User: How does this antibody Fv sit on its target, an antitoxin?

Target: MIAANYSEFRKELKGYLDSVELNNETLIIKRGSGKGAVLISLEEYNSIMETLHLLSSKKNAQRLYESIEQMQSGNTIQSNLVEE

Starting design: VH: EVQLLESGGGLVQPGGSLRLSCAASGFILLLFYISWVRQAPGKGLEWVSSINGALGTTYYADSVKGRFTISRDNSKNTLYLQMNSLRAEDTAVYYCARGLDGILTAGRSFGVWGQGTTVTVSS VL: QAVLTQPASLSASPGASASLTCTLRSGIRVKFQSIYWYQQKPGSPPQYLLRYFSDSTKQQGSGVPSRFSGSKDASANAGILLISGLQSEDEADYYCMIVHNNRVVFGGGTKLTVL

A model of the two together, with the target as the first chain:
Amino acid sequence: MIAANYSEFRKELKGYLDSVELNNETLIIKRGSGKGAVLISLEEYNSIMETLHLLSSKKNAQRLYESIEQMQSGNTIQSNLVEE
Amino acid sequence: EVQLLESGGGLVQPGGSLRLSCAASGFILLLFYISWVRQAPGKGLEWVSSINGALGTTYYADSVKGRFTISRDNSKNTLYLQMNSLRAEDTAVYYCARGLDGILTAGRSFGVWGQGTTVTVSS
Amino acid sequence: QAVLTQPASLSASPGASASLTCTLRSGIRVKFQSIYWYQQKPGSPPQYLLRYFSDSTKQQGSGVPSRFSGSKDASANAGILLISGLQSEDEADYYCMIVHNNRVVFGGGTKLTVL
């Protein structure tokens, strides 16, 4: 996560937007004490929205939780196989 | 604990195909970019491909585009690299690597590395 | 015109400091790049050391000693890895990396010898 104040962001608009969009950065634009905005890429935004969509139903959230537990169990089994 | 284990390496003739796997443990593939990075004998590191775990969006180095396909199976927490039309210059150790943080920050960096699997392309 | 250029080798004495450079190609401004650094010892996978964007935006890898630090030289268009208080275990290959135009690019690596 990178940061710029408002004046620096305005001066270097293209550079900061390219950093967010093409260089995999997240930018905080500081505008004062406790004030500002966060810029994320469209890909990051879509990733967040997809994750929230998947978690928005109890059924999907339960399936995700079960997948996490299955992977943790499978990880233990797979780790044992690796060690053997 | 967070671990990555590559498999599927071997000896193959030029023009052949091979599929690599990377079993992930201790984290959810869905939440990360996961990547393949290779290293030819005595050479430096070369990024091969990355996938967004949530969206399935893929990125490829120009040297492999059209020949290699990255994919993942979130239910098995496993990353794959299908390698077709293999060439001698594809000979390398292939590492699986996970981003430092989740998708929101520095996702295509390499915080966790596997041990690697060796691919040899030779007549 | 390599995207990232690193010197092939560097030697330094135990207890001294080593300054490893990573020069970006003309047209890529170091100001807008996070510079990632990796250490690789023979027979082992690479390990993440640190990321440097600015003094206010940087990250040390887990378990990486504070004697490893990052910086930038804007006039040289370069990232810098500084290793102070060199120890024999710091002998390794060091790679810089950036994400640029949705691609990951490594430097050619620097072999650090501690003599």

Expert: All structures and binding outcomes here are predictions, untested by experiment. Numbering is sequential along each chain.

Light-chain F32 rests against target E12, G15 and Y16, while light-chain R29 and K31 form salt bridges to target E12. The heavy-chain loops lie along the target's helical stretch from E43 to L54.

User: What does heavy-chain G26Y + light-chain F32Y + Q33A + V99H do?

Expert: Heavy-chain G26 has no steady contact. Light-chain F32 covers the patch around target G15, Q33 grazes target N23, and V99 meets target N23 and N24. The mutant is expected to be a much weaker binder and is dropped. No reliable pose emerges, so the cause is unclear.

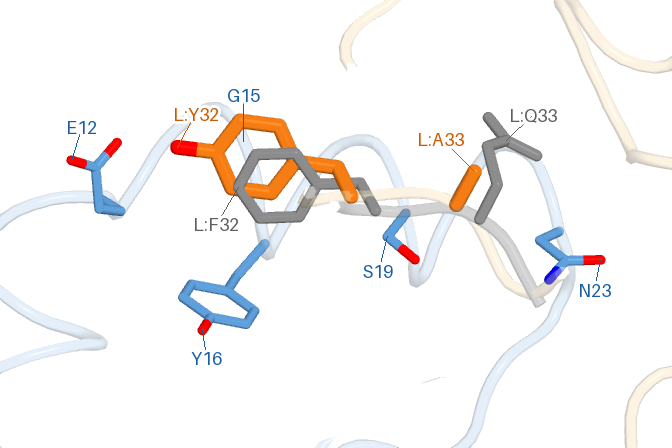
Light-chain F32Y + Q33A near target E12, G15, Y16, S19 and N23, with old side chains gray, new ones orange and target residues blue. Only one of the repeated predictions is pictured each time, with dashes for its possible hydrogen bonds; the discussion ignores those that don't recur across predictions.

User: And light-chain F32L + T57K?

Expert: F32 covers that same patch, and T57 touches target I2. This is a predicted loss, so the starting design stays. The pose is uncertain; losing the aromatic ring could matter, but so could adding a long, charged lysine.

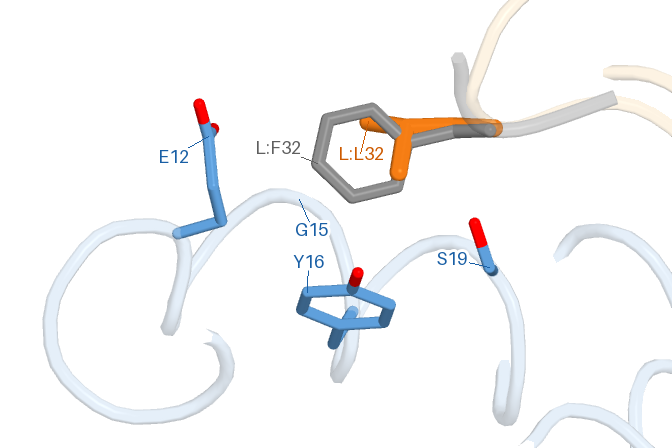
Light-chain F32L beside target E12, G15, Y16 and S19.

User: What about light-chain T57S?

Expert: T57 leans on target I2. Predicted binding is about the same, and the mutation is set aside. Serine keeps that contact and hydrogen-bonds to the backbone of target M1, suggesting threonine's methyl group is dispensable.

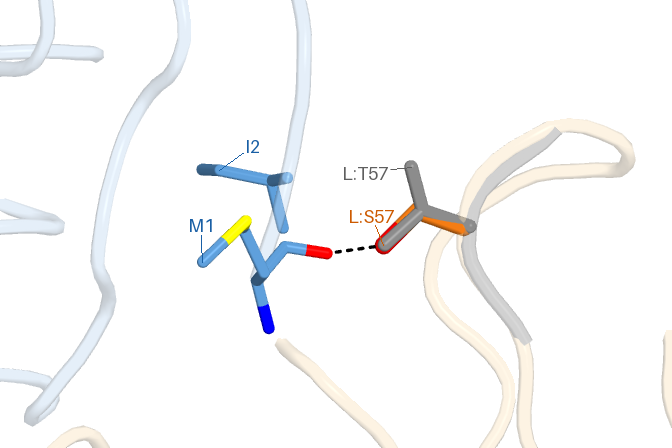
Light-chain T57S near target M1 and I2, with the old binder laid onto the new pose.

User: And heavy-chain I103V?

Expert: I103, in CDR-H3, contacts target S47. No real change is predicted, so isoleucine stays. The shorter valine still reaches that serine, and new contacts elsewhere, including heavy-chain I28 against target L64, bring no evident benefit.

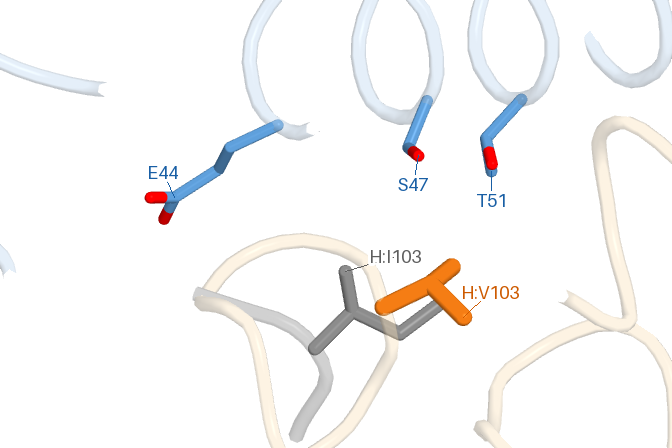
Heavy-chain I103V among target E44, S47 and T51.

User: How does heavy-chain L55I fare?

Expert: L55, in CDR-H2, lies against target N46, S47 and E50. Expected binding holds level, and the mutant is not kept. Isoleucine lets go of target S47 while heavy-chain A54 picks it up, perhaps an even trade.

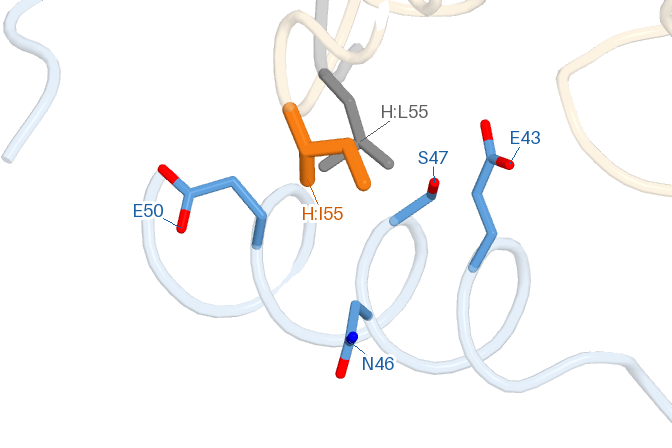
Heavy-chain L55I beside target E43, N46, S47 and E50.

User: What about light-chain Y36F + N101D?

Expert: Y36 has no lasting contact, and N101 brushes target L22 and N23. The prediction is essentially unchanged, leaving the starting design in place. Both replacements remain peripheral, which may explain why losing a hydroxyl and adding a charge are tolerated.

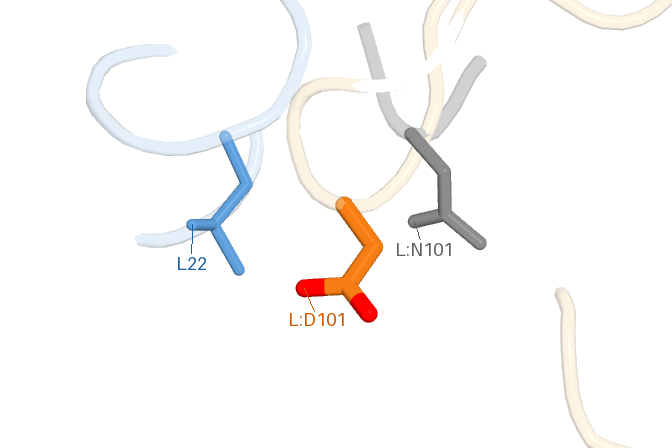
Light-chain N101D next to target L22.

User: And light-chain F53W?

Expert: F53, in CDR-L2, sits against target I2. The mutant is expected to be a stronger binder and becomes the best design so far. Tryptophan keeps that contact and also reaches target E25, so its larger ring probably covers more of this surface.

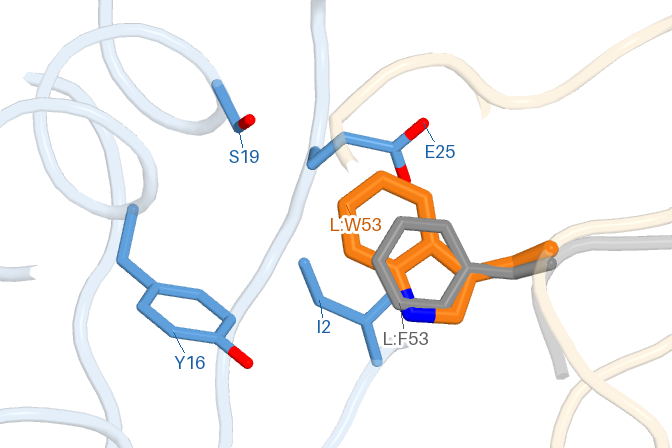
Light-chain F53W with target I2, Y16, S19 and E25.

User: On that background, what does heavy-chain L31I + light-chain R29Y + S34G + N101R do?

Expert: Light-chain R29 pairs with target E12, and S34 hydrogen-bonds to target E25. Heavy-chain L31 skims target T51, as light-chain N101 does target L22 and N23. A large predicted loss rules this mutant out. It has no dependable pose. Removing the partners of those glutamates is a plausible cause, though no mutation is isolated.

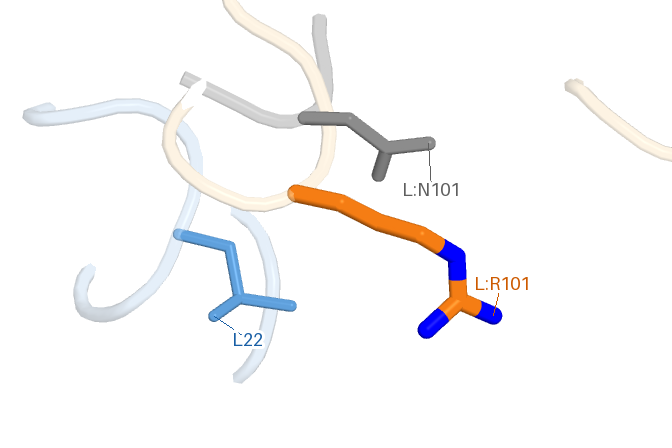
Light-chain N101R next to target L22.

User: What does heavy-chain I103V do alongside light-chain W53?

Expert: Here I103 only grazes target I48. Predicted binding again stays level, and the mutation is left out. Valine settles against target S47 and heavy-chain I28 meets target S67, apparently adding little.

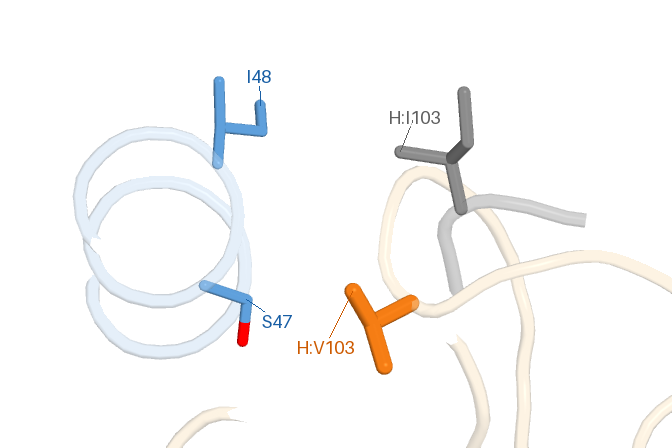
Heavy-chain I103V beside target S47 and I48.

User: And heavy-chain Y33K + I103V + S109P + light-chain T57S?

Expert: Heavy-chain Y33 hydrogen-bonds to target E43, I103 grazes target I48, and S109 has no steady partner. Light-chain T57 touches target I2. Together the mutations give a predicted gain, and all are carried forward.

Light-chain S57 bonds to the backbone of target M1. Heavy-chain K33 and P109 make no stable contact, and V103 just brushes target E44. Heavy-chain A54 gains contact with target E50 and T51, while heavy-chain L30 and N52 lose target L54 and S47, respectively. These mixed changes do not clearly explain the result.

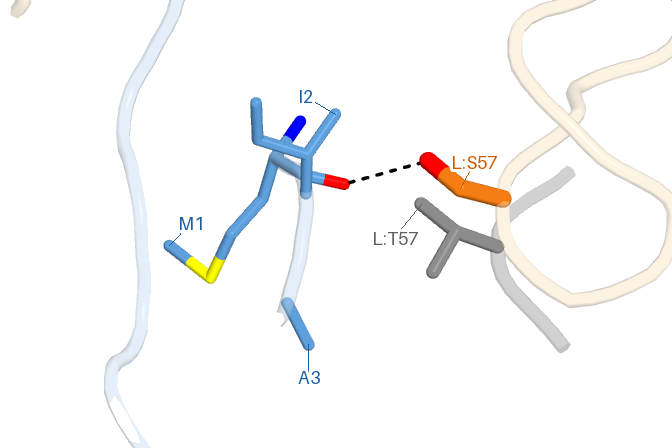
Light-chain T57S near target M1, I2 and A3.

User: What about heavy-chain F27Y + light-chain R51P?

Expert: Heavy-chain F27 lightly touches target M71, and light-chain R51, a framework residue, forms a salt bridge with target E25. This mutant is expected to be a weaker binder and is discarded. Neither new residue holds a contact, and light-chain W53 and S57 lose target E25 and M1, respectively. Proline removes the charge and may distort the neighbouring loop, although the tyrosine could contribute.

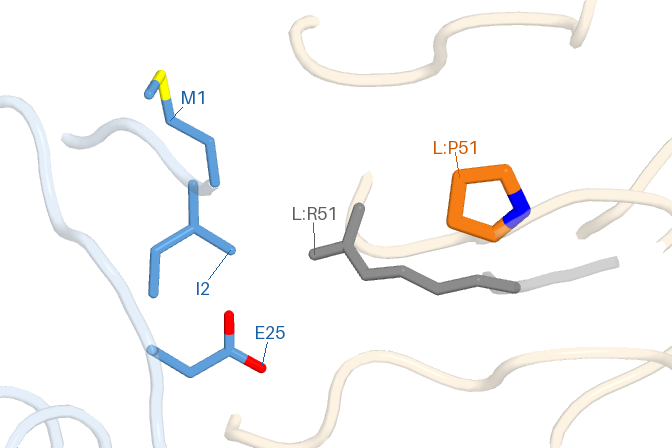
Light-chain R51P with target M1, I2 and E25.

User: How does heavy-chain G26V + light-chain F32H compare?

Expert: Heavy-chain G26 skims target M71. Light-chain F32 covers its usual patch, with backbone hydrogen bonds to target S19 and N23. The result is a predicted loss, so neither mutation stays. Histidine keeps the packing and hydrogen-bonds to target E12, but the bond to target N23 disappears, as does the light-chain R51 salt bridge. The patch may prefer a nonpolar ring, though the valine's effect cannot be separated.

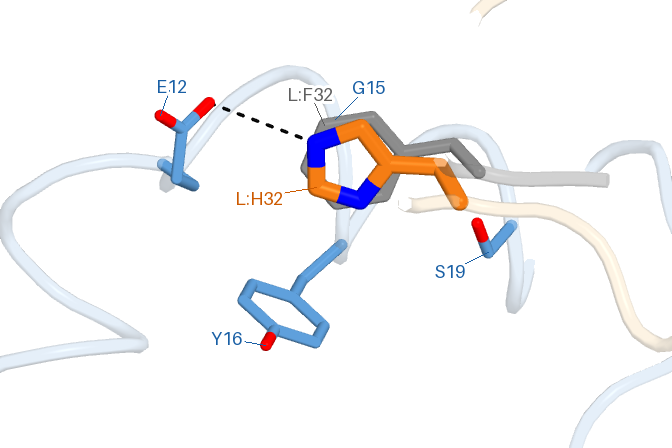
Light-chain F32H against target E12, G15, Y16 and S19.

User: And heavy-chain T105I?

Expert: T105, in CDR-H3, has no steady hold on the target. A predicted gain makes this mutant the best design so far. Isoleucine lies against target E43, E44 and S47, with backbone hydrogen bonds to target N24 and E44. Its larger nonpolar side chain may seat the loop where those bonds can form.

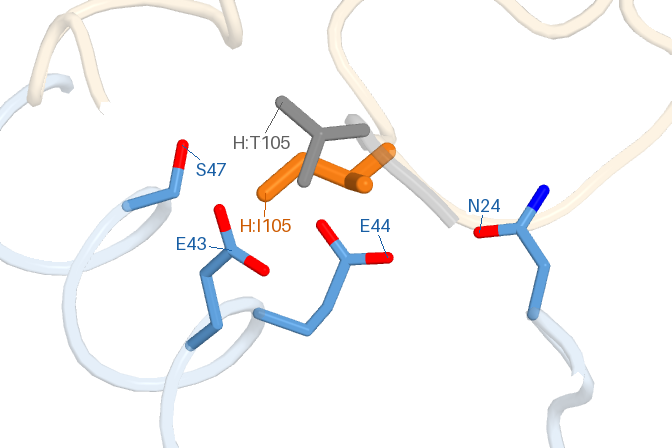
Heavy-chain T105I among target N24, E43, E44 and S47.

User: What does heavy-chain G99I + I105T do?

Expert: G99 has no regular contact, while I105 makes those just described. The mutant is expected to be a stronger binder and is carried forward.

The restored threonine loses those contacts, and the new isoleucine makes no steady ones. However, heavy-chain K33 now forms a salt bridge with target E44 and a hydrogen bond to target N24, and heavy-chain A54 gains a backbone bond to target S47. Only G99I distinguishes this design from the one before T105I, so it helps in that setting, perhaps by reshaping CDR-H3. Whether the reversion itself helps is unknown.

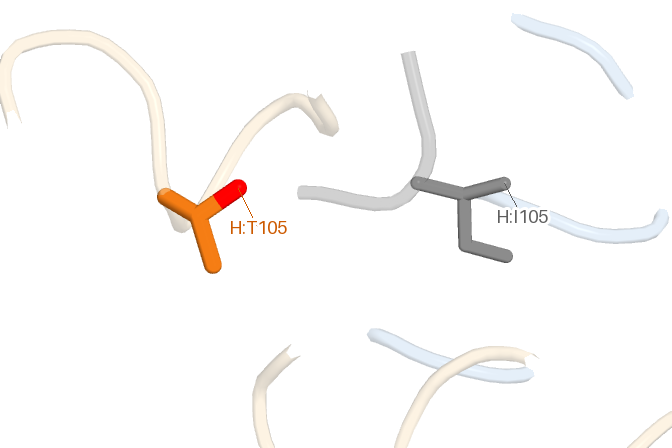
Heavy-chain I105T, with the old binder laid onto the new pose and no target residue close enough to draw.

User: And heavy-chain K33Y + D101G + V103I + light-chain W53F?

Expert: Heavy-chain K33 engages target N24 and E44, D101 has a backbone bond to target N24, and V103 nestles among target T26, I40, E44 and I48. Light-chain W53 spans target I2 and E25. The predicted loss is large, and the best design so far stands.

Heavy-chain Y33 returns to target E43, G101 keeps the backbone bond, and I103 misses target T26 and I40. Light-chain F53 gives up target E25, and CDR-H2 loses hydrogen bonds to target E43 and S47. The missing salt bridge and reduced packing probably act together.

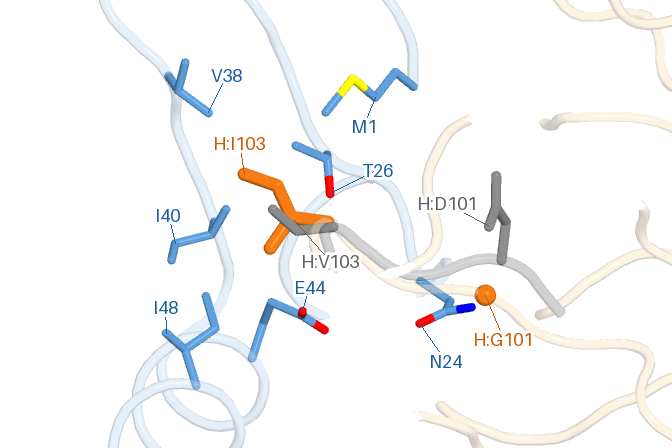
Heavy-chain V103I + D101G near target N24, T26, I40, E44 and I48.

User: Which design is best overall, and what does this target want?

Expert: The best carries heavy-chain Y33K + G99I + I103V + S109P and light-chain F53W + T57S. It is expected to be a much stronger binder than the start, with moderate confidence in the modelled interface.

Its sequence: VH: EVQLLESGGGLVQPGGSLRLSCAASGFILLLFKISWVRQAPGKGLEWVSSINGALGTTYYADSVKGRFTISRDNSKNTLYLQMNSLRAEDTAVYYCARILDGVLTAGRPFGVWGQGTTVTVSS VL: QAVLTQPASLSASPGASASLTCTLRSGIRVKFQSIYWYQQKPGSPPQYLLRYWSDSSKQQGSGVPSRFSGSKDASANAGILLISGLQSEDEADYYCMIVHNNRVVFGGGTKLTVL

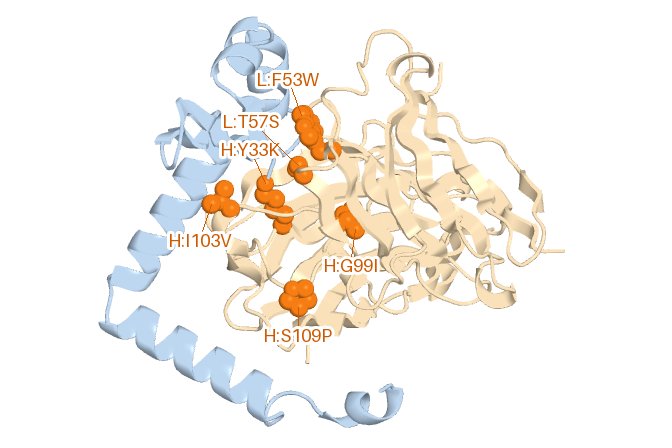
The whole final complex, target pale blue and binder pale orange, with side chains that differ from the start as orange spheres.

The predictions favor positive or hydrogen-bonding partners for the target's glutamates: light-chain R29 and K31 around target E8 and E12, light-chain S34 at target E25, and heavy-chain N52 and Y59 at target E43. Heavy-chain K33 pairs with target E44, though this appears only after G99I + I105T.

They also favor well-fitted nonpolar side chains: light-chain F32 over target G15 and Y16, the broad light-chain W53 across target I2 and E25, and compact heavy-chain V103 with L104 around target I48. Valine alone makes no predicted difference, so its fit seems to depend on its surroundings, which include heavy-chain I99. Light-chain position 57 accepts either serine or threonine.

The predictions argue against replacing light-chain F32, putting proline at light-chain position 51, or stripping the glutamates of their partners, though each warning rests on mutants with several mutations at once.